Interviewer: The target is the ribosomal processing cysteine protease Prp from Clostridia: MIWVTVVRTKDNQIRSFQVSGHAEYAESGQDIVCSAVSALTITTINALSMYTSQVFETDADEESGCITVNFTEPLNHDGELLVNSMILGLRTIENEYNDEYIHVDFREV

The starting antibody Fv, with heavy (HC) and light (LC) chains each numbered sequentially, is: VH: QVQLVQSGAEVKKPGASVKVSCKAFGYIFTDYYIHWVRQAPGQGLEWVGWIDPELGSTKYAQKFQGRVTMTRDTSISTAYMELSRLRSDDTAVYYCARRKIEYSTLILDVWGQGTMVTVSS VL: DIQMTQSPSSVSASVGDRVTIACRASQDISNSLNWYQQRPGKAPQLLIYAADRLQSGVPSRFSGSGSGTDFTLTINSLQPEDFATYYCQQSYTTPWTFGGGTKLEIK

The predicted pose of the binder on its target:
């Protein structure tokens, strides 16, 4: 099971996101979902770093498959676009697989 | 505060349809799935299905597949459940509930007050 | 589908008593087990999630335990407001399924 947590303020400013868990041995569908989630997440982080001036910190644990991104400064326009695009993609994957392999959660701070 | 408010009781004849509404207050409606659960008089709880209000995707329990349709209107933060070709054993209280994630667990943390649907000749 | 077997179906008890309610899943559901309280004429309310975690605002006299297939709800020092029906529910996979309920009545 893959858990996605997006932390944002009451005015919808995203402060962090975490993608945790990864496919344990899957009998169907989970390897594809895990690959799609990883590709989308990693590409978004790389794009933030390479193509924008957005300031953020990452913590990645390859053994657990847990990736945490903290926005130490507010999302700028480009950062907001990339992160919201990632969230839309993750929510789309969640829906395509009937909420069976990935869950996207929102928390308010 | 966080609240789900449902439409009023309905009395229907066999073969008719019913549409129950569930209006959300106090949170971002599109963040959380809405589940529907029913309870026949004097009976336990039975899961009907869910809707993702953001994307409009749905999943239904197999016994309701083909008879139930879940929709939403995000402009008024309202979810709907429509059940068609009603029969007497569809008589129940129908609840909507918000799905949330806590400690890697899916929960129904907020419930509507319920809508009694009575199907009788 | 995962069947949830709840026992007993009813319990008579007095204020101050300790009550234990059992729930068994037909397959391993890890800790994906929730407990709901339903008062007469009211919607269910979440009591315990993830087998042993108290929902915010739930008194500490409620506790949950178990994992895998066997789960228990315990109410210590029963209060008048605790006379209700209790349901276990698995959220491990759809369709989500509930136990048959345990009605807790005043003796």
């Amino acid at each position: 099971m893959i858990w996605v947590t997006v932390v944002r303020t009451k005015d919808n400013q995203i402060r962090s996101f975490q993608v945790s868990g990864h496919a344990e041995y899957a009998e169907s569908g989970q390897d594809i979902v895990c690959s799609a989630v990883s590709a989308l997440t990693i590409t978004t982080i790389n794009a933030l770093s390479m193509y924008t001036s957005q300031v953020f910190e990452t913590d990645a644990d390859e053994e657990s498959g847990c990736i945490t991104v903290n926005f130490t400064e507010p999302l700028n326009h480009d950062g907001e676009l990339l992160v919201n695009s990632m969230i839309l993609g993750l929510r789309t994957i969640e829906n395509e697989y009937n909420d069976e392999y990935i869950h996207v959660d929102f928390r308010e701070v | 505060q966080v609240q789900l408010v449902q439409s009023g009781a309905e009395v229907k004849k066999p073969g008719a349809s019913v549409k129950v509404s569930c209006k959300a207050f106090g949170y971002i409606f599109t963040d959380y799935y809405i589940h529907w659960v029913r309870q026949a008089p004097g009976q336990g709880l039975e899961w009907v299905g869910w809707i993702d209000p953001e994307l409009g995707s749905t999943k239904y329990a197999q016994k309701f597949q083909g008879r139930v349709t879940m929709t939403r209107d995000t402009s008024i933060s309202t979810a709907y459940m429509e059940l068609s070709r009603l029969r007497s054993d569809d008589t129940a209280v129908y609840y909507c509930a918000r799905r949330k994630i806590e400690y890697s667990t899916l929960i129904l943390d907020v419930w509507g007050q319920g809508t009694m649907v009575t199907v009788s000749s | 589908d995962i069947q949830m077997t709840q026992s007993p179906s009813s319990v008579s008890a007095s204020v101050g008593d300790r009550v234990t309610i059992a729930c068994r899943a037909s397959q391993d559901i890890s800790n994906s087990l929730n407990w709901y309280q339903q008062r007469p004429g009211k919607a269910p309310q979440l009591l315990i999630y993830a087998a042993d975690r108290l929902q915010s605002g739930v008194p500490s006299r409620f506790s949950g335990s178990g994992s895998g297939t066997d789960f228990t709800l315990t109410i210590n020092s029963l209060q008048p407001e605790d006379f209700a029906t209790y349901y276990c529910q698995q959220s491990y996979t759809t369709p989500w399924t509930f136990g048959g309920g345990t009605k807790l009545e005043i003796k």

Designer: All structures and outcomes here are computed predictions, untested by experiment.

Interviewer: What happens with HC Arg99→Tyr and Ser104→Val? The arginine forms salt bridges with target Glu94 and Asp99, and the serine rests against target Trp3.

Designer: The calculation strongly disfavors the pair and finds no reliable binding arrangement. Losing a positive charge beside two acids is a likely cause, though the valine may contribute.

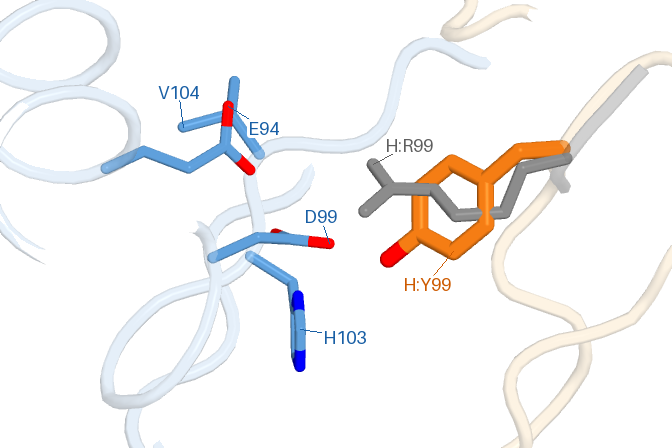
HC Arg99→Tyr is overlaid on the parent pose near target Glu94 and Asp99, with the old side chain gray, the new orange and target residues blue. Only one of the repeated predictions is pictured each time, with dashes for its possible hydrogen bonds; the discussion ignores those that don't recur across predictions.

Interviewer: And HC Tyr33→Glu with Ser57→Asp? The tyrosine lies against target Glu94 and Asp99, hydrogen-bonding to the former, while the serine bonds to target Asn95.

Designer: This is predicted to be very harmful, and no dependable pose emerges. The acidic patch probably repels the added negative charges.

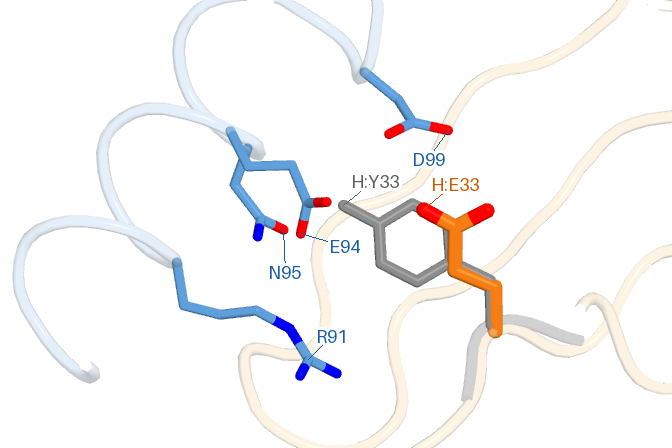
HC Tyr33→Glu is overlaid on the parent pose near target Glu94, Asn95 and Asp99.

Interviewer: What about HC Ile28→Gln with LC Thr93→His? The isoleucine grazes target Arg8 and Asn12, and the threonine has no lasting contact.

Designer: The prediction is essentially unchanged, so neither is kept. Glutamine only brushes target Arg8 and histidine finds no steady partner, so little seems gained or lost.

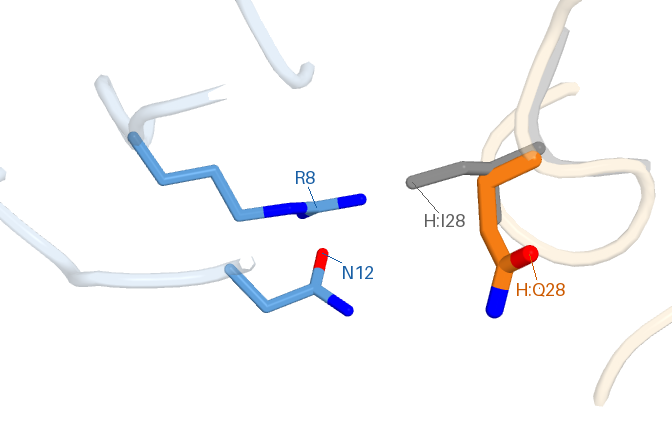
HC Ile28→Gln appears beside target Arg8 and Asn12.

Interviewer: How do HC Asp31→Gly and Ile101→Trp fare? The aspartate pairs with target Arg8 and touches Phe106; the isoleucine sits against target Trp3, His103 and Asp105.

Designer: They come out far behind in the prediction, with no trustworthy pose. The missing salt bridge, crowding by tryptophan, or both could be responsible.

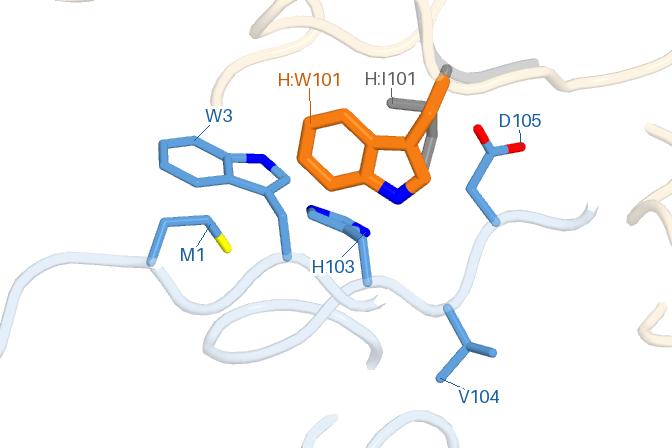
HC Ile101→Trp is shown with target Trp3, His103 and Asp105.

Interviewer: What of HC Ile28→Arg and Ser104→His, where isoleucine skims target Arg8 and Asn12 and serine meets target Trp3?

Designer: These are predicted to be helpful, and the design becomes the parent sequence. Arginine hydrogen-bonds to target Asn12 and lies against Arg8 despite their like charges. Histidine contacts target Trp3 and adds a hydrogen bond to it. Either new bond could explain the gain.

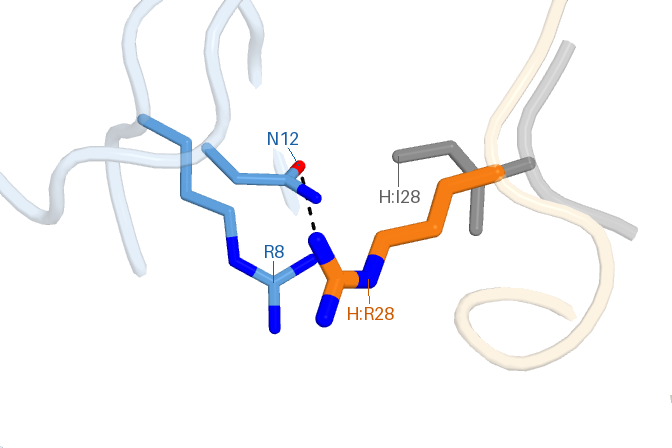
HC Ile28→Arg appears beside target Arg8 and Asn12.

Interviewer: Suppose those partners of target Asn12 and Trp3 change through HC Arg28→Ile and His104→Gly?

Designer: That is predicted to weaken binding, so the parent sequence stays. Both positions make only glancing contacts, and the lost hydrogen bonds and packing probably matter.

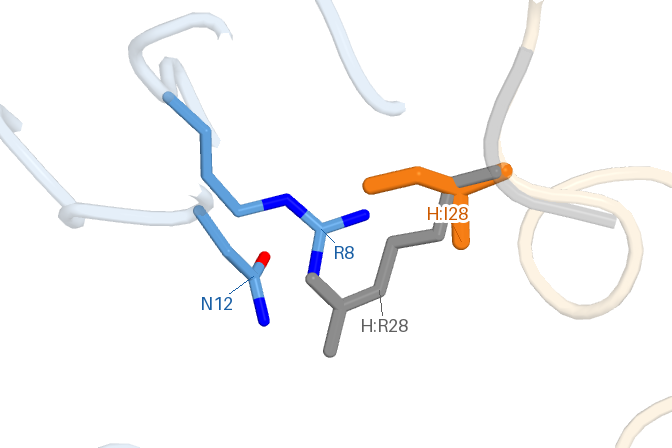
HC Arg28→Ile is shown with target Arg8 and Asn12.

Interviewer: And HC Arg28→Ile with His104→Arg, at those same contacts?

Designer: This is predicted to be harmless but no improvement, and is not adopted. The new arginine lies against target Trp3 and hydrogen-bonds to target Ser20. Only HC position 104 differs from the previous design, suggesting that a side chain reaching this surface is useful.

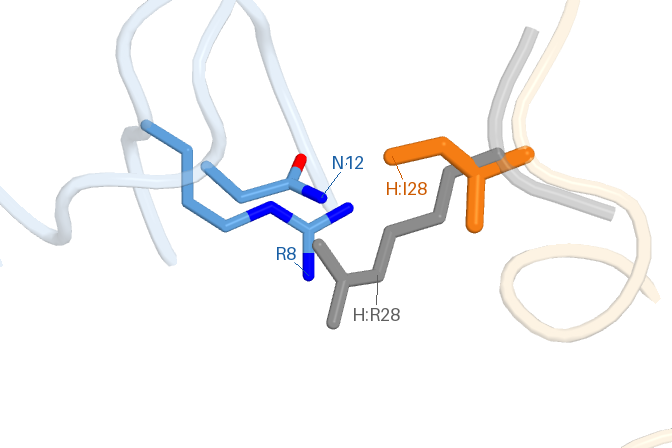
HC Arg28→Ile is drawn near target Arg8 and Asn12.

Interviewer: What about HC Asp31→Ile with Arg99→Tyr? The aspartate pairs with target Arg8, and the arginine with target Glu94 and Asp99.

Designer: Predicted binding weakens sharply, with no reliable pose. Both designs containing HC Tyr99 behave this way, which points to the lost salt bridges, although neither isolates that replacement.

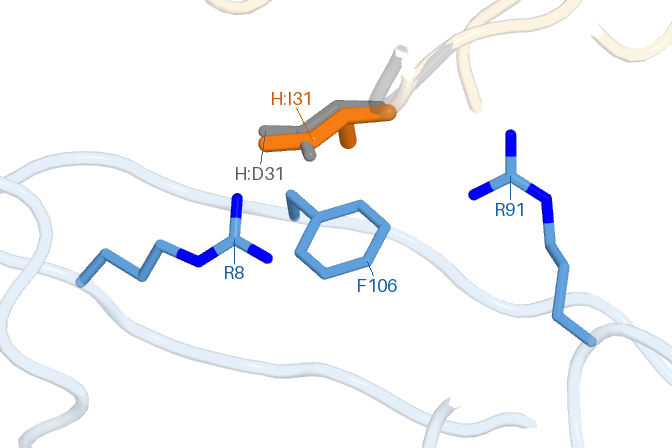
HC Asp31→Ile is overlaid on the parent pose near target Arg8, Arg91 and Phe106.

Interviewer: How about HC Pro53→Leu and Leu55→Tyr? The proline grazes target Arg91, and the existing leucine leans on target Arg91 and Thr92.

Designer: The calculation disfavors them. Tyrosine adds contact with target Asn95 and a hydrogen bond to Thr92, but HC Leu53 has no steady partner and HC Tyr33 loses its bond to target Glu94. Removing proline or adding bulk may shift the loop.

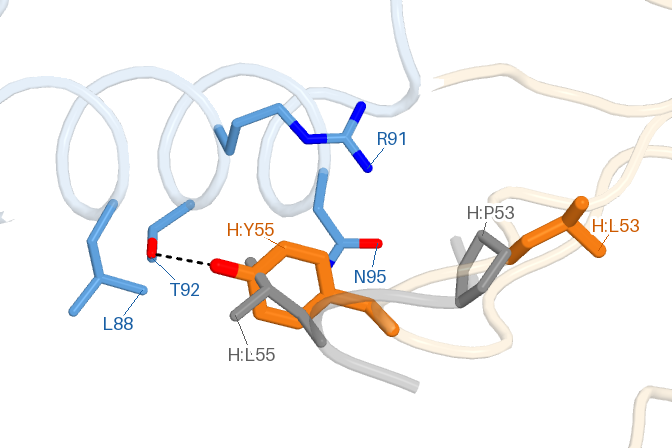
HC Pro53→Leu and Leu55→Tyr appear with target Arg91, Thr92 and Asn95.

Interviewer: And HC Arg28→Thr with Ile101→Phe? The arginine bonds to target Asn12, and the isoleucine touches target Trp3, His103 and Asp105.

Designer: The pair is predicted to be very harmful. Threonine loses the bond, while phenylalanine keeps the same neighbors. HC Tyr33 loses packing against target Arg91 and Asp99, so the larger ring may disturb how the antibody sits.

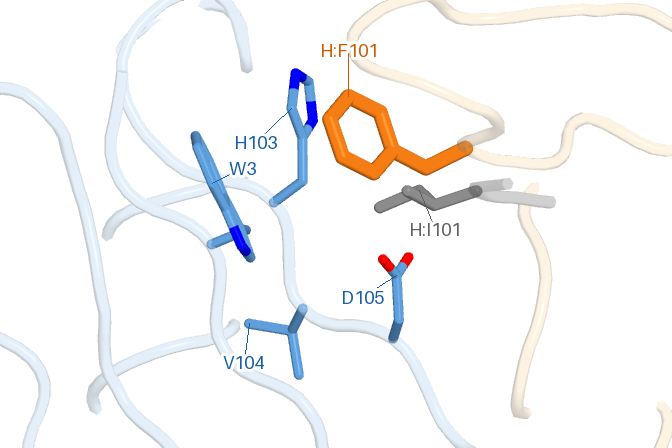
HC Ile101→Phe is shown with target Trp3, His103 and Asp105.

Interviewer: What follows from HC Tyr33→Val and Asp52→Pro? The tyrosine hydrogen-bonds to target Glu94 and Asn95; the aspartate pairs with target Arg91 and also bonds to Asn95.

Designer: The design falls far behind in the prediction. The antibody docks differently, with proline against target Tyr51 and Thr52 and valine making faint contacts nearby. Losing the aromatic ring and polar bonds plausibly undoes the original fit.

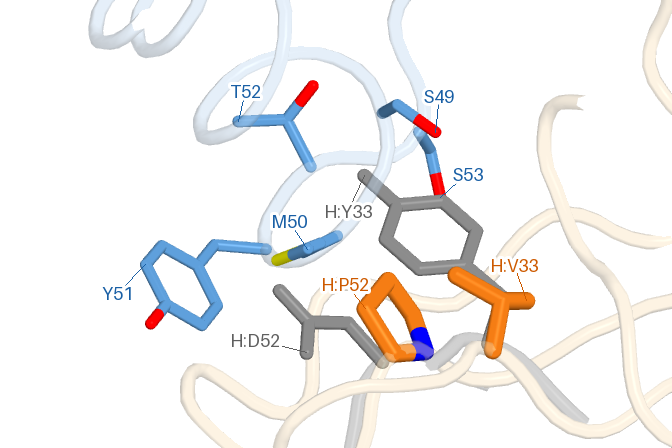
HC Tyr33→Val and Asp52→Pro appear near target Ser49 through Ser53, with the old binder overlaid on the new pose.

Interviewer: What about HC Asp52→Ser and Ile101→Thr, changing the partner of target Arg91 and the residue against target Trp3, His103 and Asp105?

Designer: They are disfavored by the calculation. Serine only brushes target Asn95. Threonine gains backbone hydrogen bonds to target Asp105 and Arg107 but loses contact with His103, so reduced nonpolar packing may be the cost.

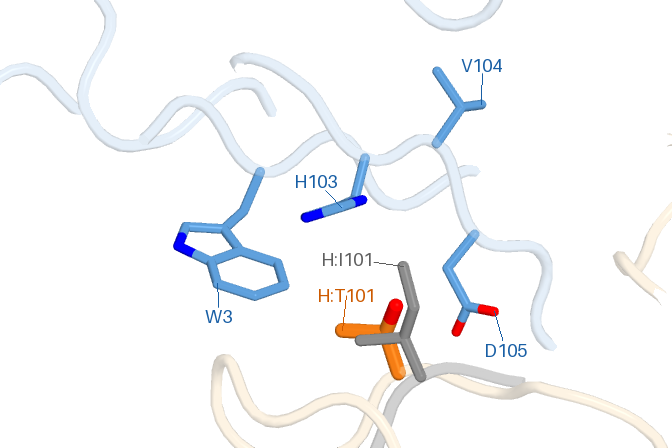
HC Ile101→Thr is drawn with target Trp3, His103 and Asp105.

Interviewer: And HC Tyr32→Lys with Glu54→Phe? The tyrosine hydrogen-bonds to the backbone of target Phe106, and the glutamate hardly reaches target Arg91.

Designer: These are predicted to strengthen binding, and both enter the parent sequence. Lysine keeps the backbone bond and adds a salt bridge to target Asp105. Phenylalanine settles against target Leu88 and Arg91 on a helix. Charge pairing and nonpolar burial may both contribute.

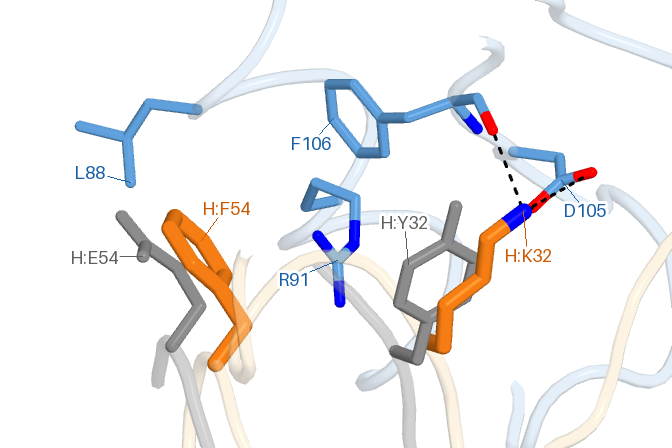
HC Tyr32→Lys and Glu54→Phe appear with target Leu88, Arg91, Asp105 and Phe106.

Interviewer: How do HC Arg28→Thr, Ser57→Thr and Ile101→Phe fare? The current residues hydrogen-bond to target Asn12, Asn95 and Asp105 respectively, the isoleucine through its backbone.

Designer: The calculation strongly disfavors them. Of those bonds, only the one to target Asn95 survives, and HC Lys59 loses its salt bridge to target Glu100. The replacements at HC positions 28 and 101 again accompany a large setback, but their effects cannot be separated.

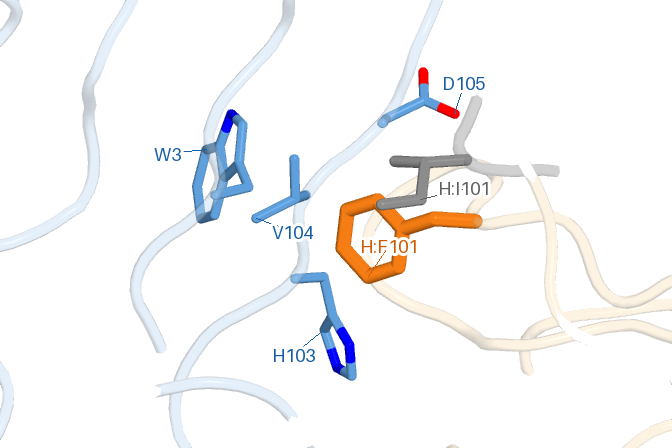
HC Ile101→Phe appears beside target Trp3, His103 and Asp105.

Interviewer: What of HC Asp52→Ser and Ser57→Gly with LC Gln55→Glu? Both HC residues bond to target Asn95, and the aspartate pairs with target Arg91 close to Glu94. The glutamine has no stable contact.

Designer: This design comes out ahead in the prediction and becomes the parent sequence. Glycine bonds to target Asn95 through its backbone, while the new serine and glutamate have no steady partners. HC Tyr33 gains a hydrogen bond to target Asp99. Relief of repulsion from target Glu94 may offset the lost salt bridge, but HC Ser52 also occurs in a disfavored design, so the cause remains uncertain.

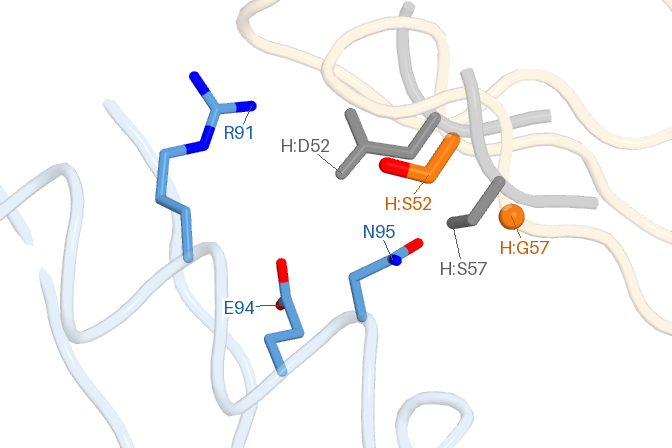
HC Asp52→Ser and Ser57→Gly are shown with target Arg91, Glu94 and Asn95.

Interviewer: And HC Arg28→Lys, Trp50→Pro and Ile101→Arg? On the target, the existing arginine bonds to Asn12, tryptophan covers Asn98 and Asp99, and isoleucine meets Trp3, His103 and Asp105.

Designer: They are predicted to be harmful and are not kept. Lysine loses the bond while staying near positive target Arg8, and proline makes no lasting contact. The new arginine bonds to target Thr5 but gives up His103. The lost contacts probably outweigh that bond.

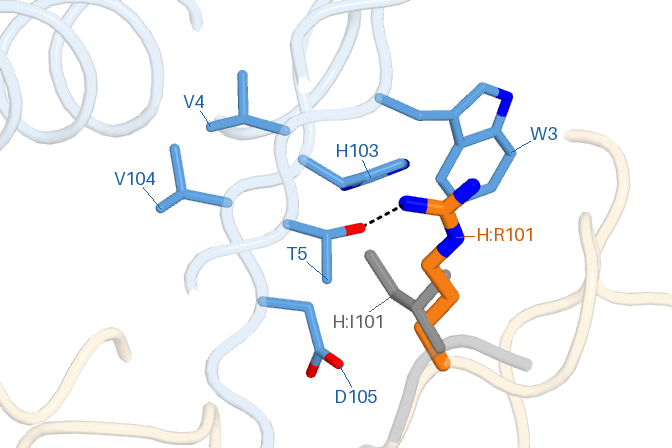
HC Ile101→Arg is drawn with target Trp3, Thr5, His103 and Asp105.

Interviewer: Which design is best overall?

Designer: It combines HC Ile28→Arg, Tyr32→Lys, Asp52→Ser, Glu54→Phe, Ser57→Gly and Ser104→His with LC Gln55→Glu. It comes out far ahead of the start in the prediction, with a confidently modelled interface.

Its sequence is: VH: QVQLVQSGAEVKKPGASVKVSCKAFGYRFTDKYIHWVRQAPGQGLEWVGWISPFLGGTKYAQKFQGRVTMTRDTSISTAYMELSRLRSDDTAVYYCARRKIEYHTLILDVWGQGTMVTVSS VL: DIQMTQSPSSVSASVGDRVTIACRASQDISNSLNWYQQRPGKAPQLLIYAADRLESGVPSRFSGSGSGTDFTLTINSLQPEDFATYYCQQSYTTPWTFGGGTKLEIK

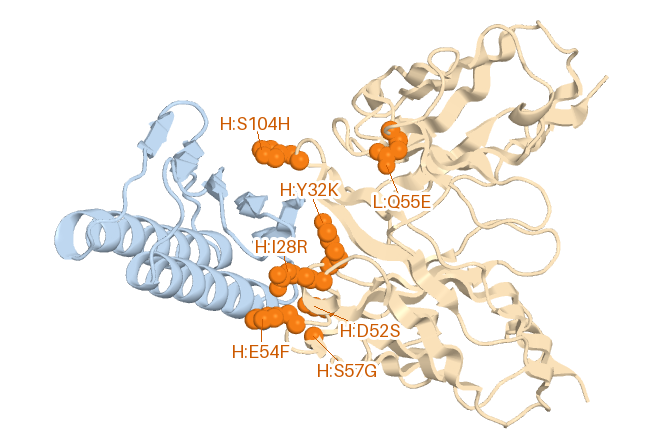
The whole complex shows the target in pale blue and the binder in pale orange, with side chains that differ from the start as orange spheres.

Interviewer: What does this target want from a binder?

Designer: The predictions favor a heavy-chain interface with matched charges: HC Arg99 against target Glu94 and Asp99, HC Lys32 against target Asp105, HC Lys59 against target Glu100, and HC Asp31 against target Arg8.

They also favor aromatic side chains at HC positions 33, 50 and 54, along the target helix and loop from Leu88 to Asp99. Around target Trp3, the preferred arrangement has aliphatic HC Ile101 and Leu106, with histidine or possibly arginine at HC position 104. HC Arg28 reaches target Asn12, and small HC Ser52 and Gly57 suit the region near target Asn95.

The calculations argue against adding acids beside the target's acidic patch, removing the rings at HC positions 33 and 50, or putting bulky aromatic or polar residues at HC position 101. Because every design combines replacements, these preferences for individual positions remain inferences.